Designing a nanobody against a DUF3263 protein

A tryptophan at the end of a helix marks this site on the DUF3263 domain-containing protein from Nocardioides. Around it lie a phenylalanine, a leucine and many charged side chains, most of them acidic.

Target sequence: MEAITEGLTEFDREILELERQWWKYPAAKESAIRERWDISATRYYQLLNVLIDRPEALEYDPMLVRRLHRVRDARRDRRSQDRALST

Starting nanobody: QVQLVESGGGLVQAGGTLKLSCAASGSIVRMNPAAWYRQAPGKQRELVASIRALRPPEYADSVKGRFTISKDNAENTLYLRMNSLKPEDTAVYYCKALIETRYGVEYYWGQGTQVTVSS

The predicted pose of the binder on its target:
């Protein structure tokens, strides 16, 4: 019953499987997240960010996790560049 | 530590009524979605009824019109009212819920409660 650190939980796998899907519109993805689990987009992405840094997630779906890292890194680089340009 | 604790099972005559409860213990933020499953001896565990926010409850065809799932959000308790019970409803009944705490979000299962319907 208790969640352990040595594996992906069922919910962890559901998150990764939702990330495999093609989401043309962000609002549609956020609506699906709310409808499926009643969690906010903000909370969902917090959970996702922690999840994709775990070795178990990389083991589960290496191509997906590497892609999600690239998307996050690109987004972080843009935020840093935008912050520097606006000062 | 979060636990799901089931109660309300037992022995009942065919045609009878039982109400199962599944209470979440611990400090939780929300419990959604939530569902009842059952497993008869020698059979696969099957979904009986499920409930999620903003949607009507869903039921297995075999129990539609006889069973009602409901949830008390204030008490974080899931219910299954079972009317017109039949011997084929005999099974161990399990609750399952996605539970959010301040530390995370995970699925939990209860330990199961036996329902036995005699003819």
């Amino acid at each position: 019953m208790e969640a352990i650190t040595e594996g992906l939980t069922e919910f962890d796998r559901e998150i990764l499987e939702l990330e495999r899907q093609w989401w043309k519109y962000p609002a549609a993805k956020e609506s699906a997240i709310r409808e499926r689990w009643d969690i906010s987009a903000t909370r969902y992405y917090q959970l996702l960010n922690v999840l994709i840094d775990r070795p178990e997630a990389l083991e589960y779906d290496p191509m997906l996790v590497r892609r999600l890292h690239r998307v996050r890194d690109a987004r972080r680089d843009r935020r840093s560049q935008d912050r520097a340009l606006s000062t | 530590q979060v636990q799901l604790v089931e109660s309300g099972g037992g022995l009942v005559q065919a045609g009878g009524t039982l109400k199962l409860s599944c209470a979440a213990s611990g400090s939780i933020v929300r419990m959604n979605p939530a569902a009842w499953y059952r497993q008869a001896p020698g059979k696969q565990r099957e979904l009986v009824a499920s409930i999620r926010a903003l949607r009507p409850p869903e039921y297995a065809d075999s129990v539609k019109g006889r069973f009602t799932i409901s949830k008390d959000n204030a008490e974080n308790t899931l219910y299954l009212r079972m009317n017109s019970l039949k011997p084929e409803d005999t099974a161990v009944y399990y609750c399952k819920a996605l539970i959010e705490t301040r530390y995370g979000v995970e699925y939990y299962w209860g330990q199961g409660t036996q329902v036995t319907v005699s003819s």

Residues are numbered sequentially along each chain, not by an antibody scheme. The starting nanobody used all three binding loops: CDR1 met that tryptophan, target Trp37, and its neighbor Asp38; CDR2 covered the same helix end from target Glu35 onward; and CDR3 spread over the surface around target Phe11. Each candidate was made from, and compared with, the best design so far, called the template. The structures and binding effects, however reasonable, were computed and not measured.

1. Arg55Leu + Tyr107Ala was predicted to be severely damaging. In the template, Arg55 of CDR2 formed a salt bridge with target Glu35, while Tyr107 of CDR3 lay against target Glu10, Phe11 and Glu14 and hydrogen-bonded to Glu14. Neither replacement could supply those polar interactions, and the candidate could not be placed reliably on the target.

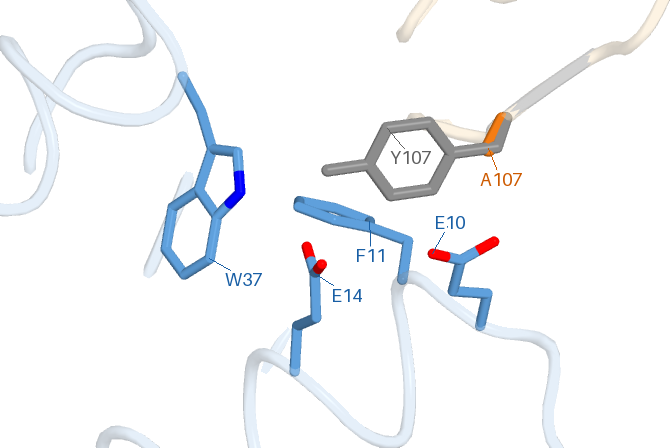
Tyr107Ala overlaid on the template pose, with the old side chain gray, the new one orange, and target Glu10, Phe11, Glu14 and Trp37 blue. Only one of the repeated predictions is pictured each time, with dashes for its possible hydrogen bonds; some don't hold up in repeat predictions, and the text doesn't count them.

2. Arg55Lys + Arg102Trp was expected to hurt badly. Lysine kept the positive charge that had faced target Glu35, whereas tryptophan put a large neutral ring where Arg102 of CDR3 had only grazed target Arg43. No dependable pose emerged to show which change mattered.

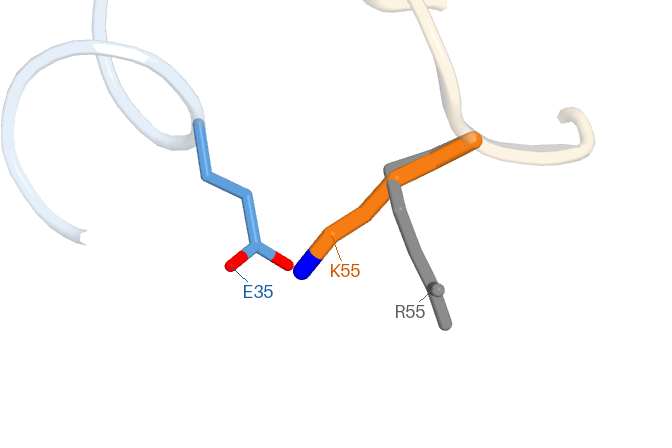
Arg55Lys overlaid on the template pose, beside target Glu35.

3. Arg30Gln + Thr101Val + Tyr107Leu was computed to be highly unfavorable. Arg30 of CDR1 had held target Asp38 by a salt bridge and a hydrogen bond to its backbone, while Thr101 of CDR3 scarcely reached target Arg43. The new pose was uncertain, but losing the arginine's charge or the tyrosine's ring and hydroxyl could explain the result.

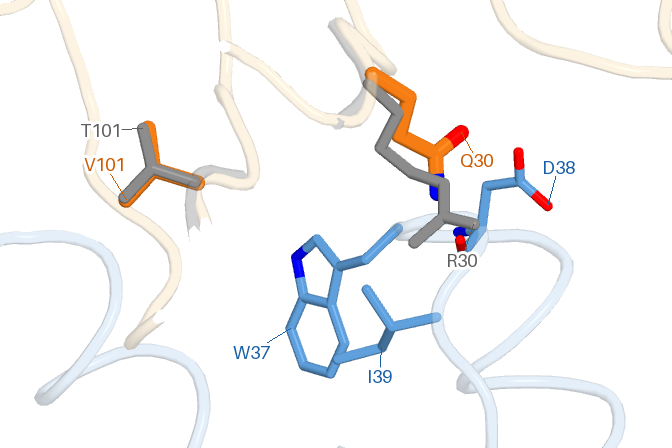
Arg30Gln + Thr101Val overlaid on the template pose, with target Trp37, Asp38 and Ile39.

4. Glu106Gln was expected to hurt. This CDR3 glutamate had rested against target Thr9, and glutamine offered nearly the same shape without the charge. The candidate had no trustworthy pose, which that contact does not readily explain.

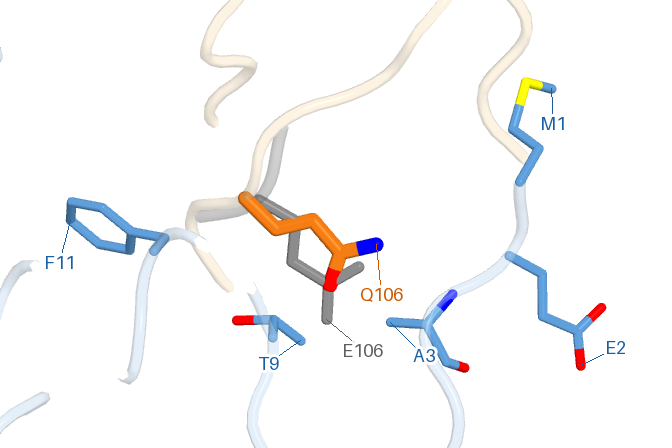
Glu106Gln overlaid on the template pose, near target Thr9 and Phe11.

5. Arg55Lys, now alone, was predicted to be damaging, though less so than with Arg102Trp. Its placement was again unresolved. Positive charge was apparently not enough opposite target Glu35, perhaps because arginine's flat guanidinium group reaches farther and pairs with a carboxylate in a way lysine cannot.

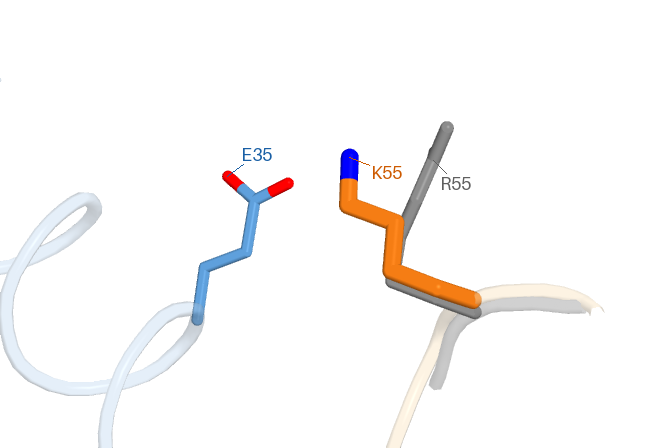
Arg55Lys and target Glu35, overlaid on the template pose.

6. For Gly104Arg + Tyr107Thr, the computed effect was very unfavorable. Gly104 of CDR3 had brushed target Arg43, so arginine there may have brought like charges together. Threonine was also probably too short to replace the tyrosine at target Glu14, although there was no reliable pose to check either idea.

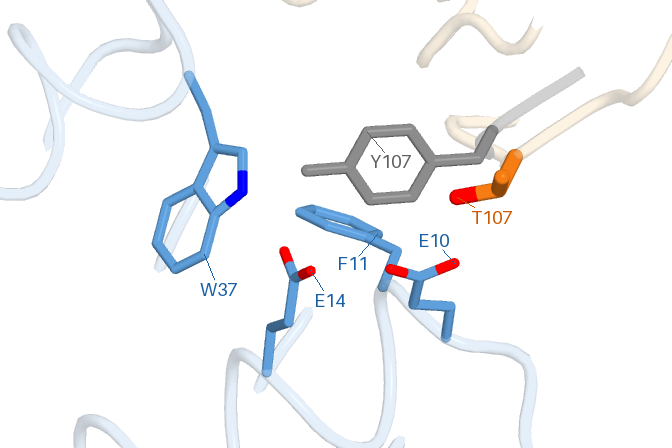
Tyr107Thr with target Glu10, Phe11, Glu14 and Trp37.

7. Leu54Gly was predicted to be advantageous. Neither residue at this CDR2 position made a steady contact with the target, so direct contacts do not explain the gain. The pose shifted, however, and glycine's backbone freedom may have let the loop settle differently. This candidate became the template.

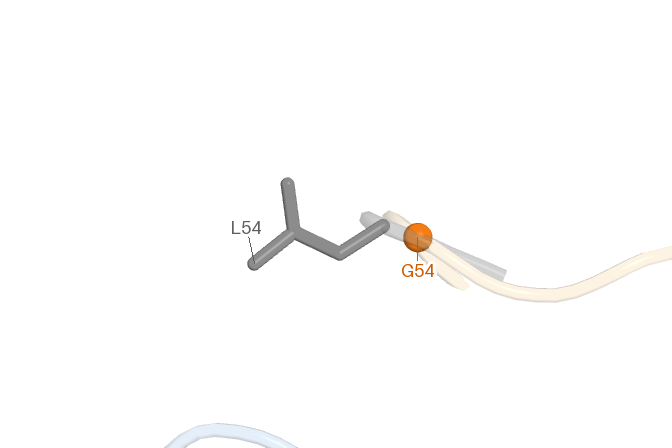
Leu54Gly, with no target residue near enough to draw.

8. Pro33Ala + Val105Ile was expected to help. Ala33 of CDR1 still lay against target Trp37 and added a backbone-to-backbone hydrogen bond with it, plausibly because alanine has the amide hydrogen that proline lacks. In CDR3, the larger Ile105 kept valine's nonpolar partners, target Phe11 and Leu47. Binder Asn32 gained a hydrogen bond to the backbone of target Asp38, as did binder Tyr107 to target Trp37, although Arg30 and Asn32 lost their packing against Asp38. Both changes were carried forward, their separate contributions unknown.

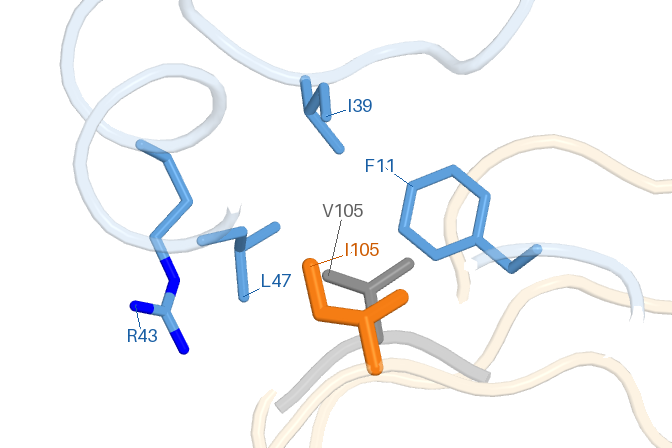
Val105Ile among target Phe11, Ile39, Arg43 and Leu47.

9. Arg52Ser + Ala53Ser + Tyr103Arg was computed to be favorable. In the template's CDR2, Arg52 leaned on target Glu35, while Ala53 touched target Arg34 and Asp38 and shared a backbone hydrogen bond with Glu35. In their place, Ser52 hydrogen-bonded to the backbone of all these target residues, and Ser53 to Asp38. Small hydroxyl side chains probably suit a helix end, where backbone groups lack partners. Position 103 of CDR3 made no steady contact before or after. All three changes entered the template.

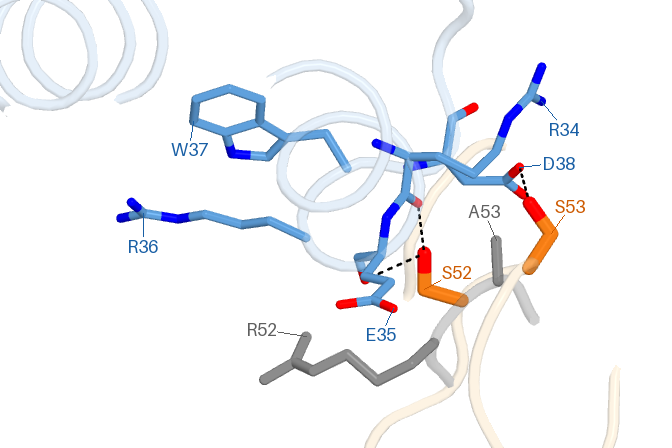
Arg52Ser + Ala53Ser beside target Arg34 through Asp38.

10. Asn32Ile + Arg55Tyr + Tyr107Ser was expected to hurt greatly. Asn32 had bonded to the backbone of target Asp38 and touched Ile39, and Arg55 by now simply rested on target Glu35. Isoleucine's side chain cannot hydrogen-bond, and serine could hardly span the tyrosine's reach to target Glu14 and Trp37. With no credible pose, the blame could not be divided.

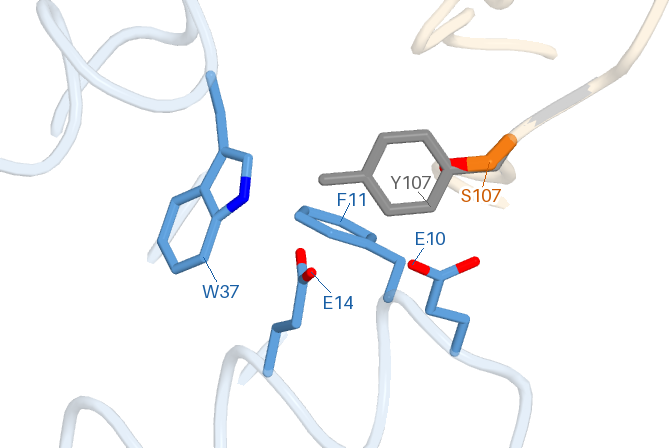
Tyr107Ser overlaid on the template pose, with target Glu10, Phe11, Glu14 and Trp37.

11. Ser52Gly + Ser53Leu + Gly104Glu was predicted to be very damaging. Gly52 lost steady contact, Leu53 pressed against target Asp38 without a hydrogen bond, and Glu104 only skimmed target Arg43. Binder Asn32 gained a bond to the backbone of target Trp37, but the loss of the serine hydroxyls probably outweighed it.

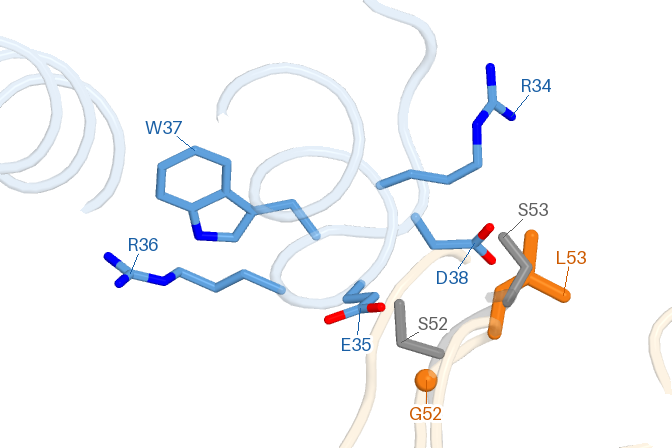
Ser52Gly + Ser53Leu beside target Arg34 through Asp38.

12. Arg30His + Tyr107Lys was computed to be strongly unfavorable. His30 hardly reached target Asp38, and binder Ser52 lost its bond to that residue's backbone. Lys107 formed a salt bridge with target Glu14 but gave up the ring's packing and the bond to target Trp37. A new charge pair apparently could not repay these losses.

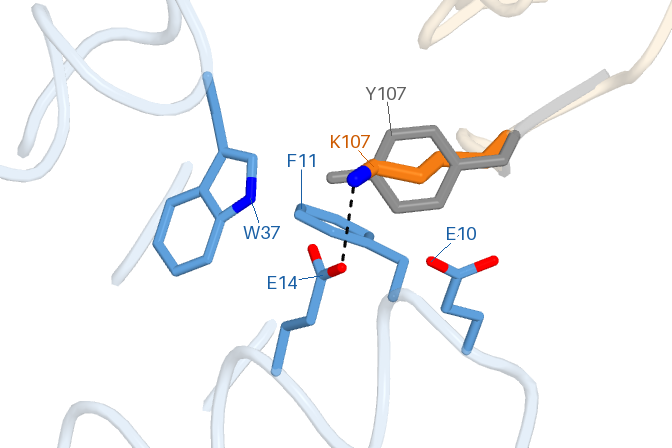
Tyr107Lys with target Glu10, Phe11, Glu14 and Trp37.

13. Val29Ile + Glu106Gln was predicted to be tolerated, with no real gain, so the template stayed. Position 29 of CDR1 had no steady target contact either way, and Gln106 lightly touched target Thr9 and Phe11. Since Glu106Gln was unfavorable in candidate 4, its effect seemed to depend on the surrounding sequence.

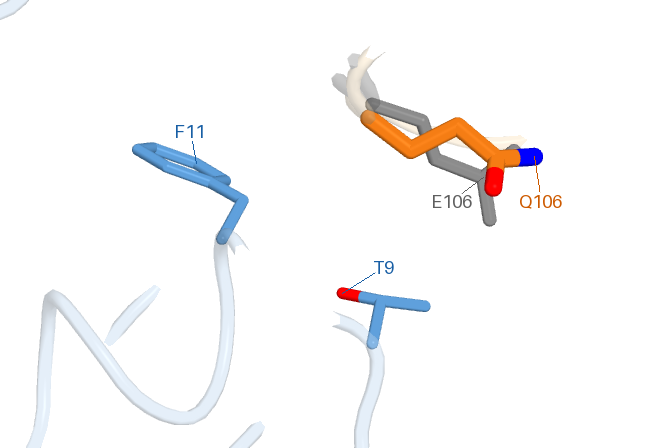
Glu106Gln near target Thr9 and Phe11.

14. Gly54Ser + Ile105Val + Tyr107Glu was expected to hurt severely. In a shifted pose, Ser54 met target Glu35, and Val105 faced target Ile39 and Arg43 instead of Phe11 and Leu47. Glu107 touched target Phe11 and bonded to its backbone, but sat near target Glu10, where repulsion was likely. Despite new hydrogen bonds elsewhere, binder Arg30 lost its salt bridge and hydrogen bond with target Asp38.

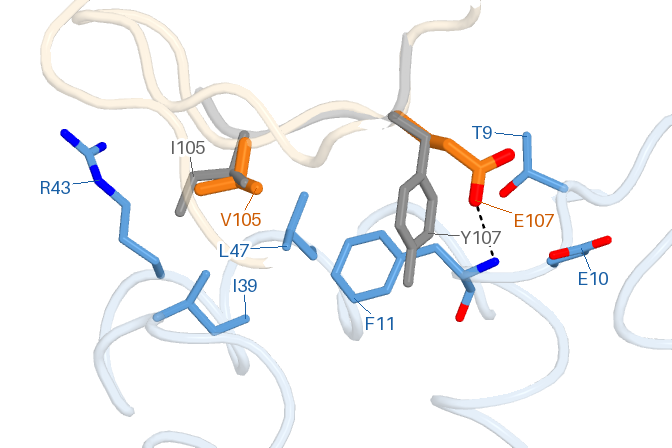
Tyr107Glu + Ile105Val near target Glu10, Phe11, Ile39 and Arg43, with the template overlaid on the new pose.

15. With Asn32Ala + Leu98Ile, the computed outcome was highly unfavorable. Alanine removed the amide that had probably bonded to the backbone of target Asp38. Leu98 of CDR3 had nestled against target Phe11 and Trp37, where isoleucine, branching closer to the backbone, may fit poorly. The pose was undetermined, and either change could have been responsible.

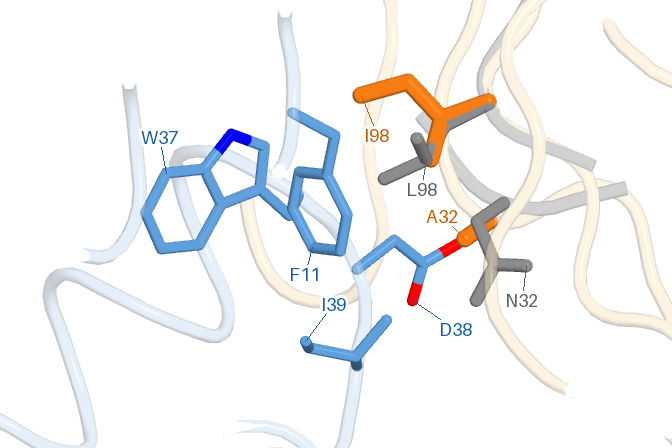
Leu98Ile + Asn32Ala overlaid on the template pose, with target Phe11, Trp37, Asp38 and Ile39.

16. Ala33Pro + Arg55Leu + Ile105Pro was predicted to be severely damaging. No convincing pose was found. Proline at 33 presumably forfeited the backbone bond to target Trp37, leucine removed the charge near target Glu35, and proline at 105 may have bent CDR3 away from target Phe11 and Leu47.

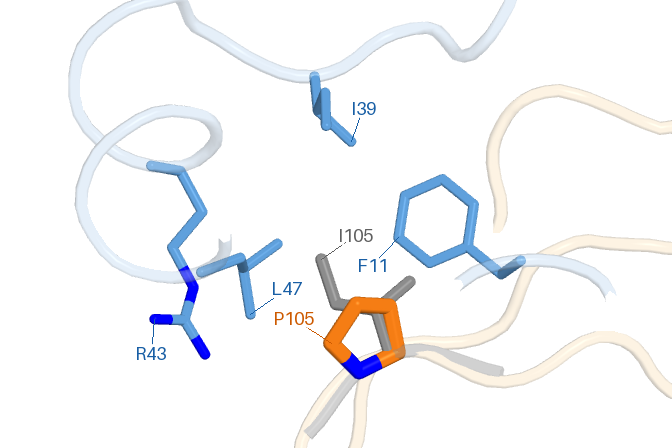
Ile105Pro overlaid on the template pose, with target Phe11, Ile39, Arg43 and Leu47.

17. Gly54Arg + Ile105Arg + Tyr107Leu was expected to hurt badly. The changes put bulk where glycine had just brushed target Arg34 and Glu35, brought charge to nonpolar target Phe11 and Leu47, and removed the tyrosine's hydroxyl. Any of these might explain why the candidate could not be positioned with confidence.

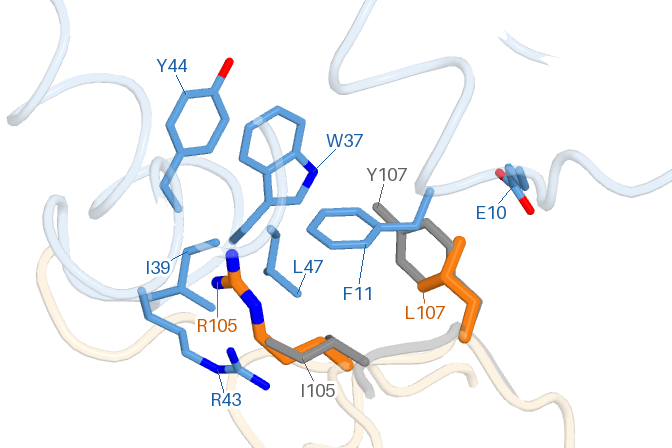
Ile105Arg + Tyr107Leu overlaid on the template pose, near target Phe11, Trp37, Arg43 and Leu47.

18. Gly54Ser + Gly104Asp + Ile105Tyr was computed to be very unfavorable. Ser54 lay against target Arg34 and Glu35, Asp104 grazed target Arg43 and Leu47, and Tyr105 added target Ile39 and Arg43 to isoleucine's partners. Yet the binder lost Arg30's salt bridge, Ala33's backbone bond and Ser52's bond to target Arg34. The extra bulk may have displaced these polar contacts.

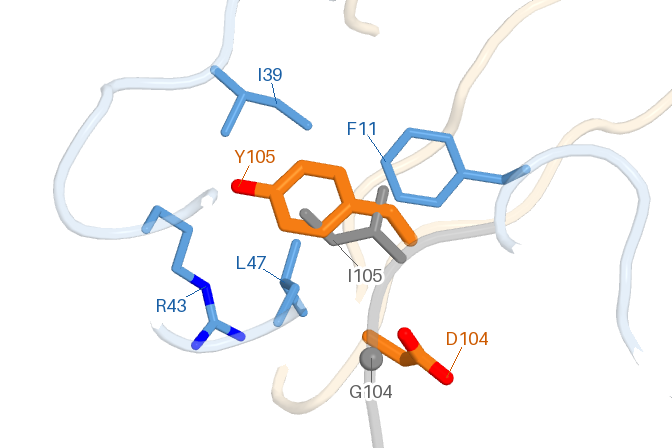
Ile105Tyr + Gly104Asp with target Phe11, Ile39, Arg43 and Leu47.

19. Met31Arg + Ile105Leu + Tyr107Ile was predicted to be damaging. Arg31 of CDR1 lost methionine's faint contact with target Asp38, and Leu105 exchanged target Leu47 for Arg43. Ile107 kept the tyrosine's packing partners but not its hydrogen bonds. Gains elsewhere, including a salt bridge from binder Lys96 to target Glu14, apparently did not compensate: Arg30's salt bridge and some of Ser52's bonds disappeared, and binder Glu58 approached the like-charged target Glu35.

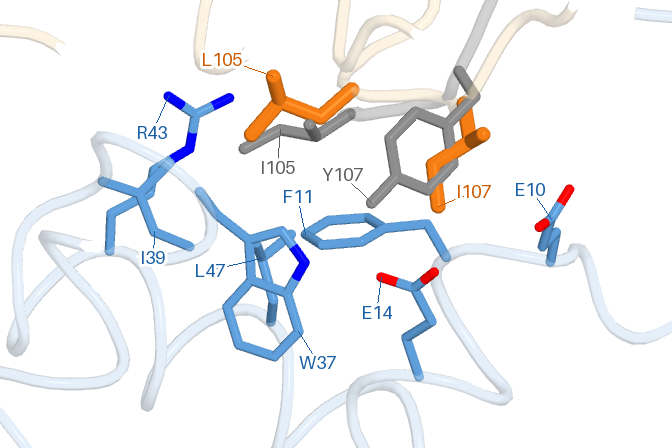
Tyr107Ile + Ile105Leu near target Phe11, Glu14, Trp37, Arg43 and Leu47.

The best design was candidate 9, carrying Pro33Ala + Arg52Ser + Ala53Ser + Leu54Gly + Tyr103Arg + Val105Ile. It was predicted to be far better than the starting nanobody, and its interface was modelled with confidence.

Final sequence: QVQLVESGGGLVQAGGTLKLSCAASGSIVRMNAAAWYRQAPGKQRELVASISSGRPPEYADSVKGRFTISKDNAENTLYLRMNSLKPEDTAVYYCKALIETRRGIEYYWGQGTQVTVSS

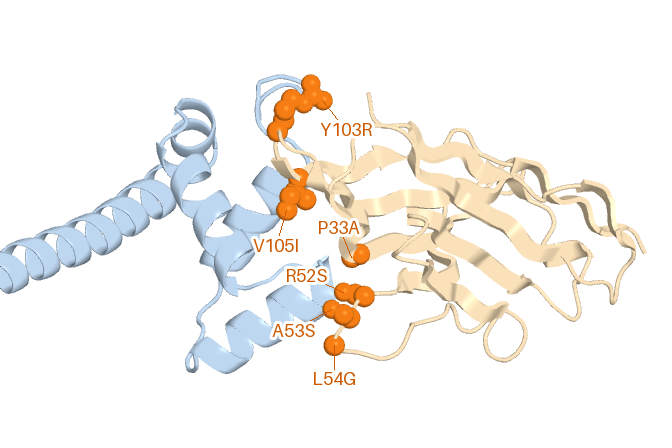
The final complex, with the target pale blue, the binder pale orange, and side chains that differ from the start as orange spheres.

At the target's helix end, the predictions favor small residues and hydrogen bonds to the backbone: Ala33 against target Trp37, serines at 52 and 53 along target Arg34 to Asp38, and a flexible glycine at 54, the only gain traced to a single change. They also favor surrounding target Asp38 with binder Asn32 and the positive charges of Arg30 and framework Lys71. Opposite target Glu35, arginine at 55 was preferred to lysine.

Around target Phe11, the predictions favor medium-sized aliphatic side chains, Leu98 and Ile105, and a tyrosine at 107 that both packs and hydrogen-bonds to target Glu14 and Trp37. Binder Lys96 and Glu100 paired with target Glu10 and Arg43, respectively, but were never varied. The predictions argue against replacing Tyr107, removing the serine hydroxyls, putting proline at 33, or placing proline, charge or an aromatic ring at 105, though each of these was tried only alongside other changes. Added contacts were a poor trade when the polar network around target Trp37 and Asp38 was disturbed.